A site that mixes exposed hydrocarbon with charged and amide groups poses a problem of accommodation: a binder must cover the nonpolar surface without stranding polar groups away from water. The site considered here lies on the largely helical surface of a DUF3572 domain-containing protein from Hyphomicrobiales, and the binder is a nanobody. All structures and effects come from a prediction model, and real binding may differ.

The target sequence is MIANQEEAEELAIEALGFIAQDNELTGRFLALTGLAGDDIRQAVATPGFQAGVLEFLLSHEPTLLAFCSAALKDPQQVAQAFALLPGGKHIER

The starting nanobody is EVQLQASGGGFVQPGGSLRLSCAASGYLFEFISMGWFRQAPGKEREFVSAILGGGSSSTYYADSVKGRFTISRDNSKNTVYLQMNSLRAEDTATYYCAPAKSNPLLSTPARYTYWGQGTQVTVSS

Here is the predicted structure of the unmutated complex.
Amino acid sequence: MIANQEEAEELAIEALGFIAQDNELTGRFLALTGLAGDDIRQAVATPGFQAGVLEFLLSHEPTLLAFCSAALKDPQQVAQAFALLPGGKHIER
Amino acid sequence: EVQLQASGGGFVQPGGSLRLSCAASGYLFEFISMGWFRQAPGKEREFVSAILGGGSSSTYYADSVKGRFTISRDNSKNTVYLQMNSLRAEDTATYYCAPAKSNPLLSTPARYTYWGQGTQVTVSS
Repeated sequence: MIANQEEAEELAIEALGFIAQDNELTGRFLALTGLAGDDIRQAVATPGFQAGVLEFLLSHEPTLLAFCSAALKDPQQVAQAFALLPGGKHIER
Repeated sequence: EVQLQASGGGFVQPGGSLRLSCAASGYLFEFISMGWFRQAPGKEREFVSAILGGGSSSTYYADSVKGRFTISRDNSKNTVYLQMNSLRAEDTATYYCAPAKSNPLLSTPARYTYWGQGTQVTVSS
């Protein structure tokens, strides 16, 4: 399902849209990145930032499962996407 | 939660035009996919158009409105527009905008998180 970096980038952008619909979730994401909302627009095209969006979801199972339900994905696909992005390549398990 | 306000409805003659607006709150609006639906009295809510969030901003239309309606977005104003041209009596309805939960199945009302108050469009015959 997630076969290359381009598909992984698309999933990360979709995940950002999911996060954006919940003000509390958006606030937690922004706090972890240290970026203001305006700075996000410049950062969004960078693969490191995109990996960070997926990592944010992967670090909290209830949020990950909610995104997966909305996006019609499973958690393994999110993990696969993270591994395909720069910043997500290193061995974690 | 994203707050939504649909506006721009009104009374128009057949063949006329209206532009609907859907103003939203939120820092990251440009990444949220948005849809327009409409509902006439006694009928079920019907898909009209959708626009994806993110860089591509791909657009989708119901067959009944293709070529007549154009969806667009202005992310600097956190607003999505529906330009409606060549209006017909059958376009009379309350029009609603809503944020999609994510990108799959944009024509299905259940895939949208919530609905604000709509705006009435009336095309006289």

Numbering runs sequentially along each chain, without an antibody scheme. Initially, the binder's CDR1 loop lies against target L16, A20, Q21, I40, R41 and V44, while CDR3 meets target E14, Q21 and A70 to L72. In what follows, the replaced residues are the binder's and their contact partners are the target's.

The first mutant combines L28F, I32L and L105I. In CDR1, L28 rests on A20 and I40, and I32 on A20 and Q21; in CDR3, L105 touches L72. For binding to the target, the combination is predicted to be very harmful. No reliable pose emerges. All three side chains remain nonpolar, so shape may be the difficulty, though no one replacement can be blamed.

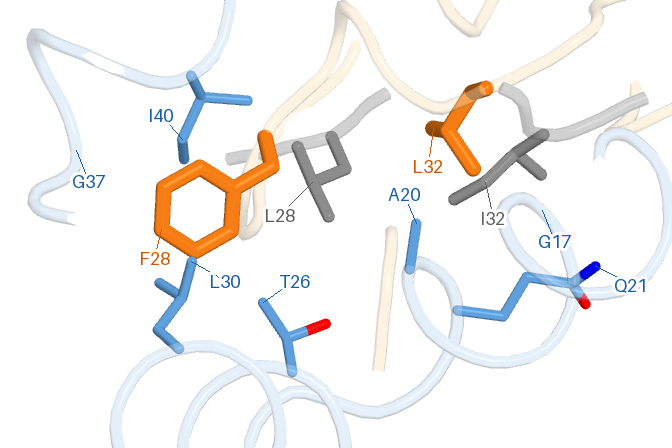
L28F and I32L near target A20, Q21 and I40, with old side chains gray, new ones orange and target residues blue. Here and below, any dashes link polar atoms that lie close in one sampled model; a bond that most other predictions lack is treated as absent in the text.

E30H replaces a CDR1 glutamate that lies against R41 and forms a salt bridge with it. Predicted engagement of the target wanes sharply, and the model cannot place the binder with confidence. Histidine offers no negative charge, which suggests that pairing with the arginine helps anchor this loop.

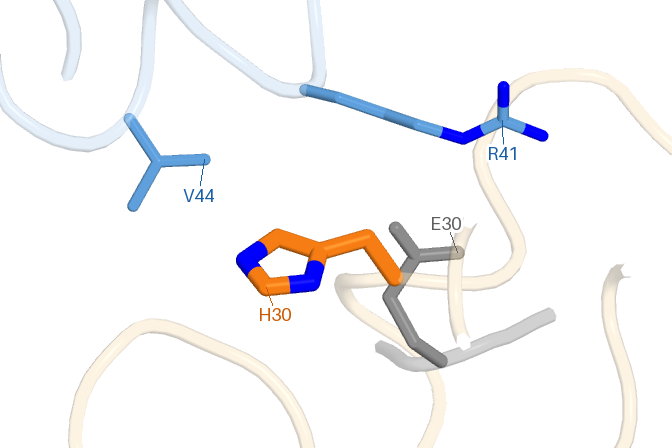
E30H beside target R41 and V44.

S102T, P104G and R111K all lie in CDR3. S102 hydrogen bonds to E14 and fits against E14, A70 and A71; P104 covers A71 and L72; R111 lies on A70 and bonds to its backbone. Introduced into the starting design, they produce a loss in predicted binding. T102 trades its hydrogen bond to E14 for one to the A70 backbone, and K111 retains only its hydrogen bond. G104 merely grazes E14 and L105 leaves L72, so reduced nonpolar coverage is a plausible cause.

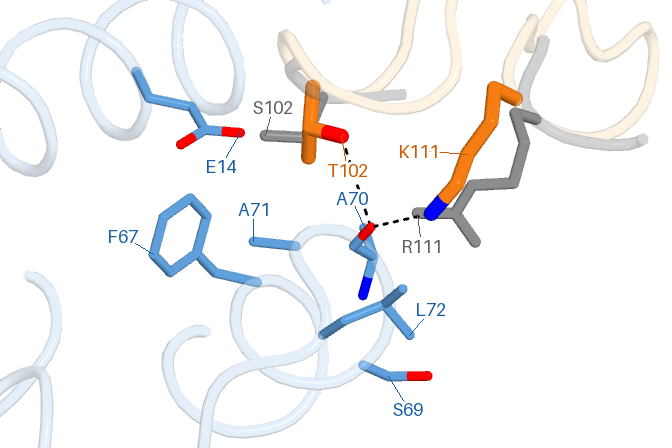
S102T and R111K near target E14, A70 and A71.

E30L, G54E and N103D alter the salt bridge partner of R41, a CDR2 glycine that brushes I13, and a CDR3 asparagine held against E14 by a backbone hydrogen bond. The set is expected to be severely harmful to binding, and it yields no dependable pose. Leucine cannot pair with R41, and aspartate would bring like charge close to E14; either could contribute.

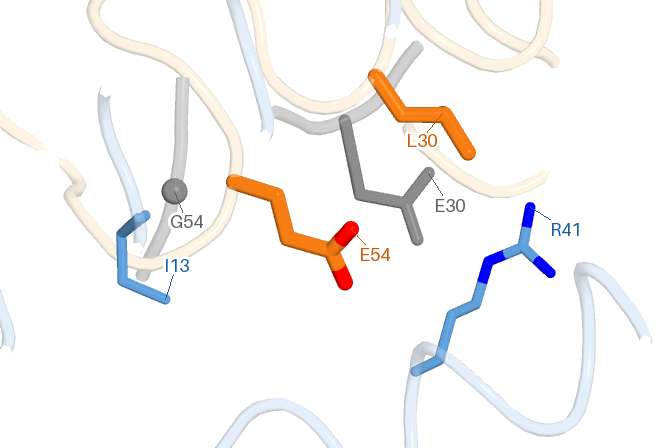
G54E and E30L with target I13 and R41, laid onto the earlier design's pose.

The next mutant carries G26K, F31Y and S102A. In CDR1, G26 has no lasting contact and F31 rests on L16 and V44, while S102 bonds to E14. Modelled engagement of the target intensifies, making this the best design so far. K26 lies along Q21, which framework V2 no longer touches, and hydrogen bonds to N23. Y31 preserves the aromatic contacts, and A102 still fits against E14, A70 and A71. The serine's hydrogen bond thus seems dispensable, and the lysine's reach may help, although their contributions cannot be separated.

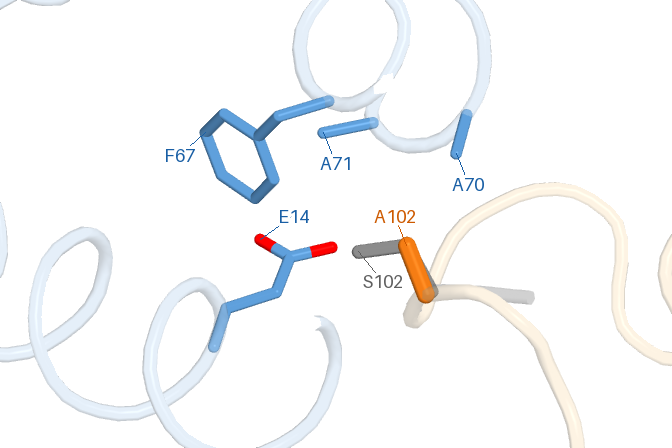
S102A among target E14, F67, A70 and A71.

On this new background, Y27S, L105I and R111E are tested together. Y27, in CDR1, covers L30 and G37 and bonds to the G37 backbone; L105 touches L72 and R111 holds A70. The three produce a large loss in computed binding. S27 only skims the surface, I105 and E111 have no stable partners, and P104 lifts from A71 and L72. Both loops appear to loosen, despite new contacts from binder E1 and V2.

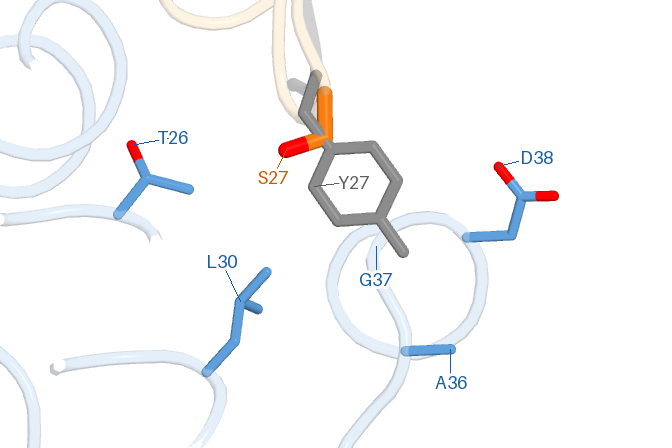
Y27S near target T26, L30 and G37.

Y27D, A102T and R111K change the tyrosine over L30 and G37, the alanine against E14, A70 and A71, and the arginine on A70. The predicted effect is strongly harmful, with no credible complex. Aspartate is a poor chemical match for a nonpolar patch, and the branched threonine may add crowding.

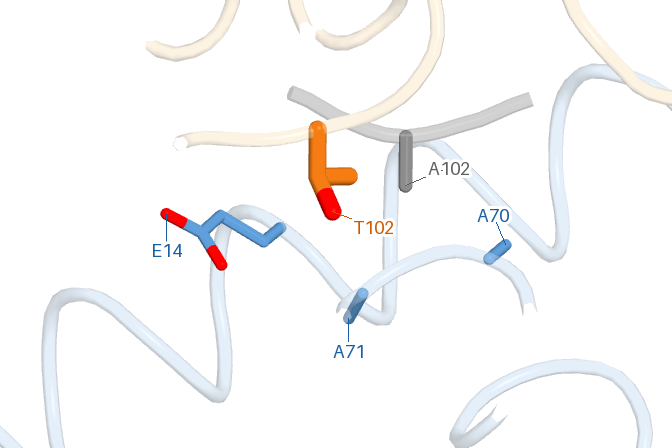
A102T beside target E14, A70 and A71.

L28S, A102G and L105P affect side chains resting on I40, on the surface around A70, and on L72, respectively. Engagement by this variant is expected to fall steeply. Its pose is uncertain, but the serine and glycine remove nonpolar surface from both loops at once, which may be too costly.

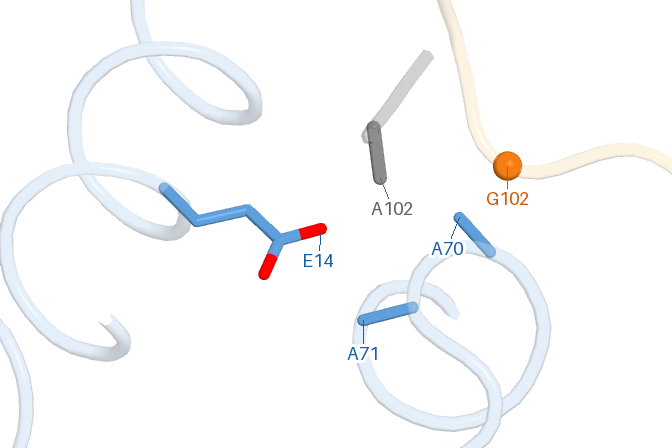
A102G with target E14, A70 and A71, superposed on the earlier design's pose.

R111F alone replaces the arginine that lies on A70 and bonds to its backbone. Introduced into the best design so far, it produces essentially no net change in predicted binding and is not retained. F111 still rests on A70 but cannot form the hydrogen bond. Neither that bond nor the positive charge seems essential here.

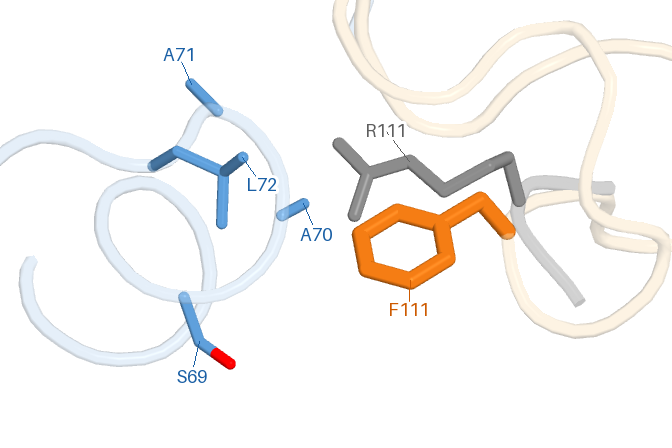
R111F near target S69 through L72.

A102I enlarges the alanine lodged against E14, A70 and A71. For binding, the replacement is predicted to be highly damaging, and no trustworthy pose remains. Since nothing else changes, the likeliest reading is that this space is too tight for a bulky, branched side chain.

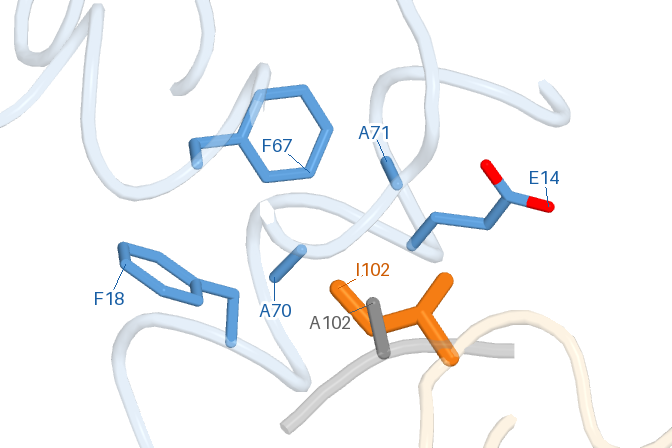
A102I among target E14, F18, F67, A70 and A71.

K26I, A102R and T113G replace the lysine touching Q21 and N23, the same alanine, and a CDR3 threonine that lightly meets Q21. Computed engagement wanes markedly, leaving the binder without a settled position. Arginine could in principle pair with E14, but it probably does not fit, and isoleucine cannot hydrogen bond to N23.

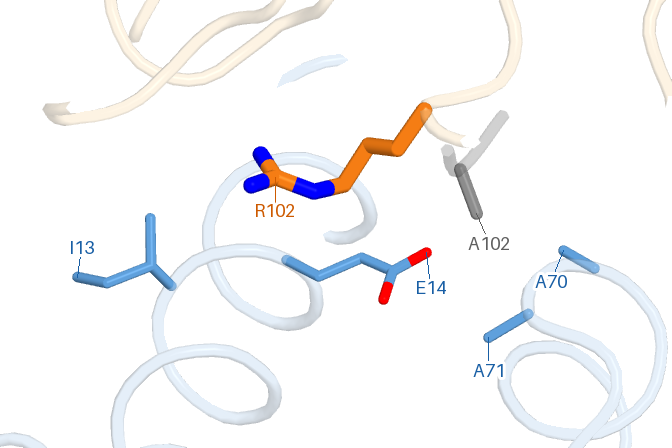
A102R near target I13, E14, A70 and A71, laid onto the earlier design's pose.

K26G, A102G and R111E alter the contacts with Q21 and N23, with E14, A70 and A71, and with the A70 backbone. Together they produce a heavy loss in predicted binding, and no convincing arrangement is found. The glycines remove side-chain contacts and add flexibility, while glutamate cannot donate a hydrogen bond to a backbone carbonyl; these costs may accumulate.

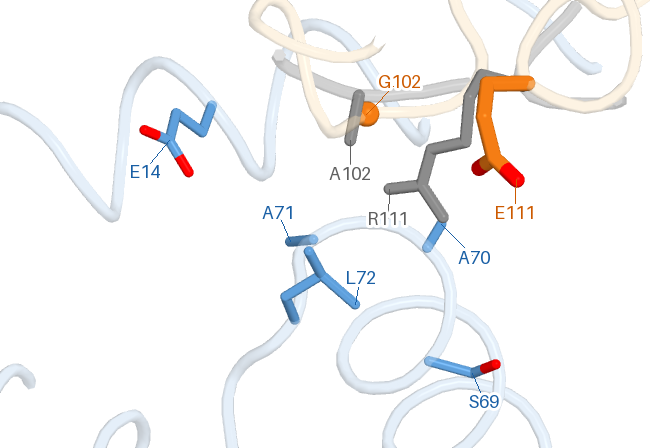
A102G and R111E near target E14, A70 and A71.

K26G is next joined by S33N and K101R. K26 bonds to N23, S33 in CDR1 has no consistent partner, and K101 in CDR3 brushes F18, Q21 and A70. The combination is expected to be very harmful, and its binding mode is unresolved. Losing the bond to N23 may matter, as may the broader tip of arginine.

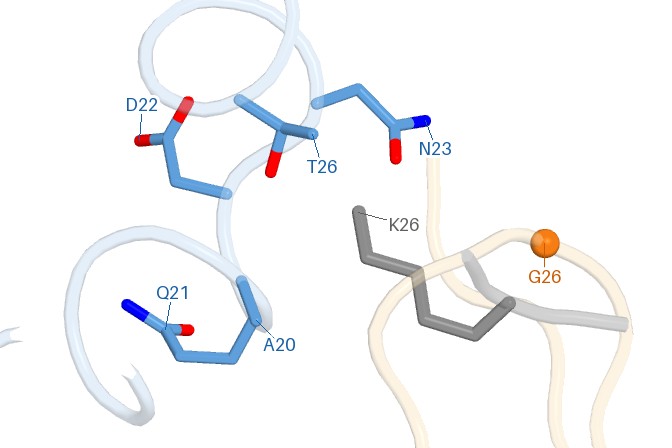
K26G near target A20, Q21 and N23, superposed on the earlier design's pose.

Y31L, A102G and P109A change the ring on L16 and V44, the alanine beside E14, A70 and A71, and a CDR3 proline with no regular contact. Predicted engagement wanes. L31 keeps L16 and finds A20 and I40, but leaves V44. G102 scarcely reaches E14, P104 loses A71, and Y27 loses L30. New contacts with I13 and Q21 apparently do not compensate for the smaller side chains.

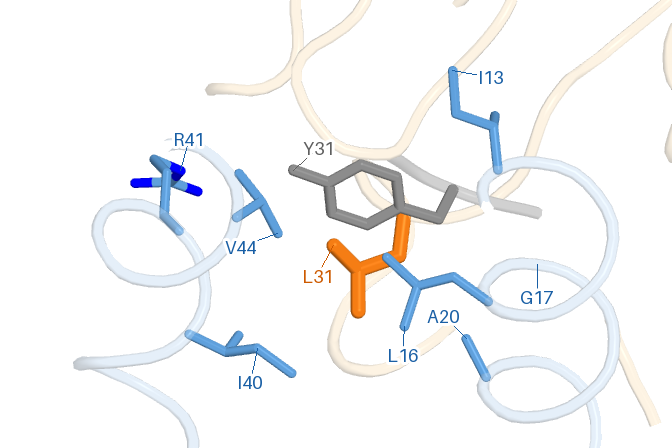
Y31L among target L16, A20, I40 and V44.

L28S, Y31H and G54N replace the residues on I40, on L16 and V44, and near I13. Introduced into the best design so far, they produce a large loss in modelled binding. There is no reliable pose to inspect, but all three put polar groups beside hydrocarbon, where shedding water would probably go unrewarded.

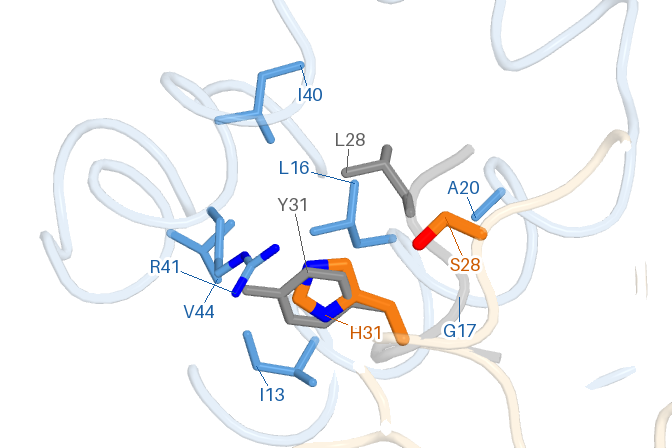
Y31H and L28S near target L16, I40 and V44, laid onto the earlier design's pose.

K26G, Y31L and A102G shorten the side chains that meet N23, the L16 and V44 patch, and the surface around A70. Their predicted effect is severely harmful. L31 retains L16 and V44, but G26 loses contact, G102 only grazes E14, and P104 again leaves A71. The decline exceeds that of the related mutant with P109A, which kept K26, hinting that the lysine is useful.

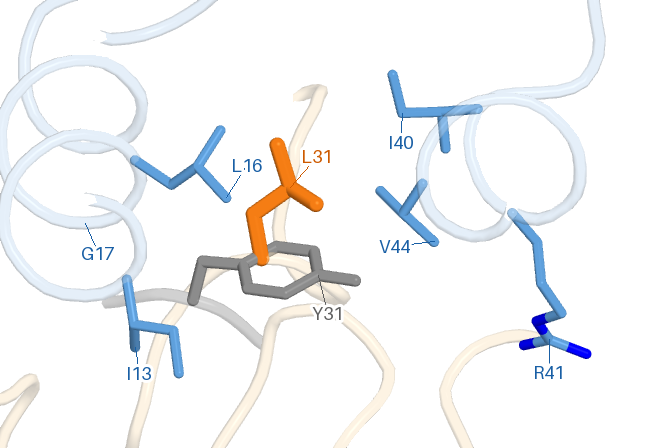
Y31L with target L16, I40 and V44.

R111Q substitutes a neutral amide for the arginine lying on A70 and bonded to its backbone. Engagement is predicted to intensify, and this mutant becomes the best design so far. Q111 keeps the hydrogen bond, and binder K101 now settles against F18 and A70. A smaller, uncharged donor may leave that lysine room to approach while preserving the bond that phenylalanine gives up.

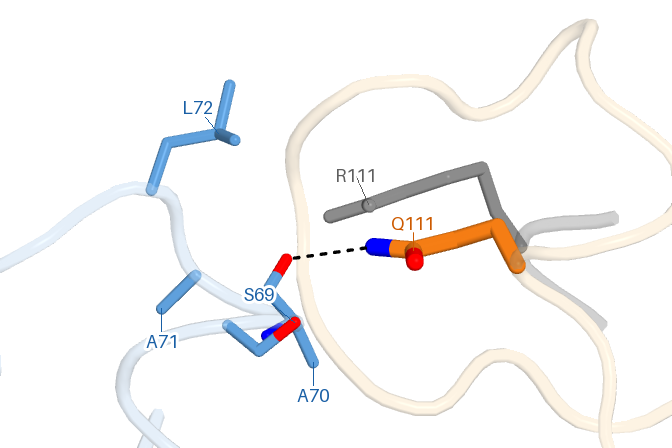
R111Q near target S69 through L72.

Y27L, S33N and L105G follow. Y27 now covers T26, L30 and G37 and bonds to the G37 backbone, S33 has no steady partner, and L105 touches L72. The set produces a gain in predicted binding and is carried forward. L27 rests on G37 and I40, and L28 gains L16, although E30 lies less closely against R41. Neither N33 nor G105 makes a lasting contact. Better nonpolar seating of CDR1 may explain the gain, but no replacement is isolated. Evidently the leucine at 105 is not required, and S33N, previously part of a losing mutant, can be tolerated.

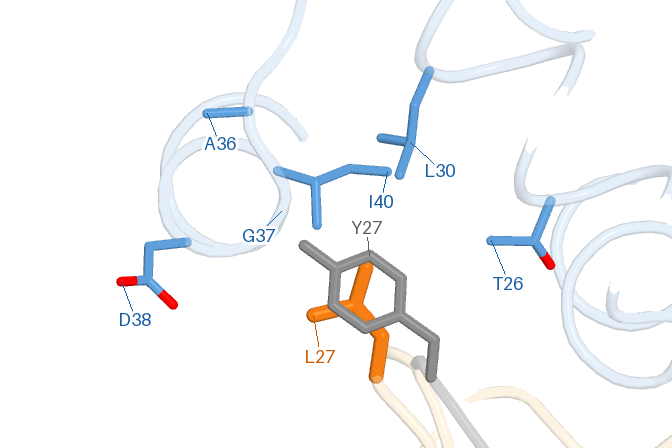
Y27L near target T26, L30, G37 and I40.

Y31L, N103Y and P104N replace the ring now spanning I13, L16 and V44, the asparagine on E14, and the proline over A71 and L72. For binding, they are predicted to be very harmful. L31 touches only L16. Y103 preserves the contacts with E14, while N104 keeps L72 and bonds to the A71 backbone. Reduced coverage at 31 and the loss of proline's rigidity are both plausible causes.

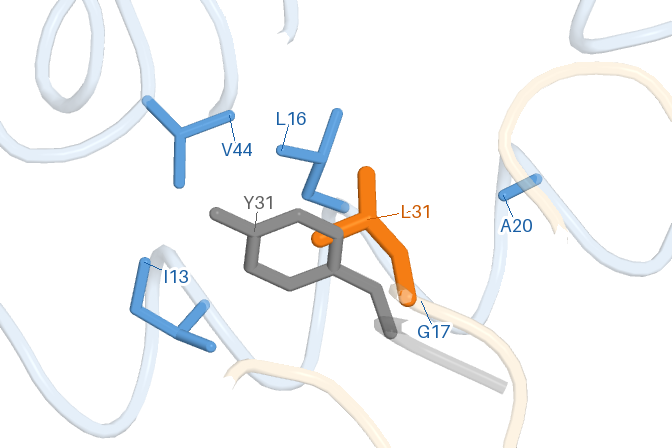
Y31L among target I13, L16 and V44.

The best design overall therefore carries G26K, Y27L, F31Y, S33N, S102A, L105G and R111Q. It has a confidently modelled interface and is predicted to bind far better than the starting nanobody.

Its sequence is EVQLQASGGGFVQPGGSLRLSCAASKLLFEYINMGWFRQAPGKEREFVSAILGGGSSSTYYADSVKGRFTISRDNSKNTVYLQMNSLRAEDTATYYCAPAKANPGLSTPAQYTYWGQGTQVTVSS

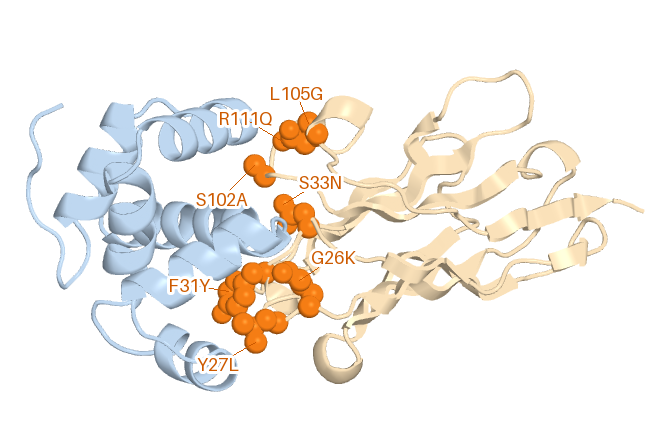
The final complex, with the target pale blue, the binder pale orange and side chains that differ from the start as orange spheres.

The predictions favor a CDR1 that covers the target's nonpolar patch, with leucines at 27 and 28 over G37, I40 and L16, an aromatic ring at 31 over I13, L16 and V44, and isoleucine at 32 on A20 and Q21. At the edges they favor glutamate at 30 paired with target R41, and lysine at 26 bonded to target N23 and the A20 backbone. In CDR3 they favor K101 against target F18 and A70, a small alanine at 102, N103 on target E14, proline at 104 over A71 and L72, and glutamine at 111 bonded to the A70 backbone. The clearest things to avoid are bulk at 102 and loss of the acid at 30, each supported by a single replacement. On evidence from combined replacements only, the predictions also disfavor glycine at 102, polar substitutes at 27 and 28, leucine or histidine at 31, and an acid at 111.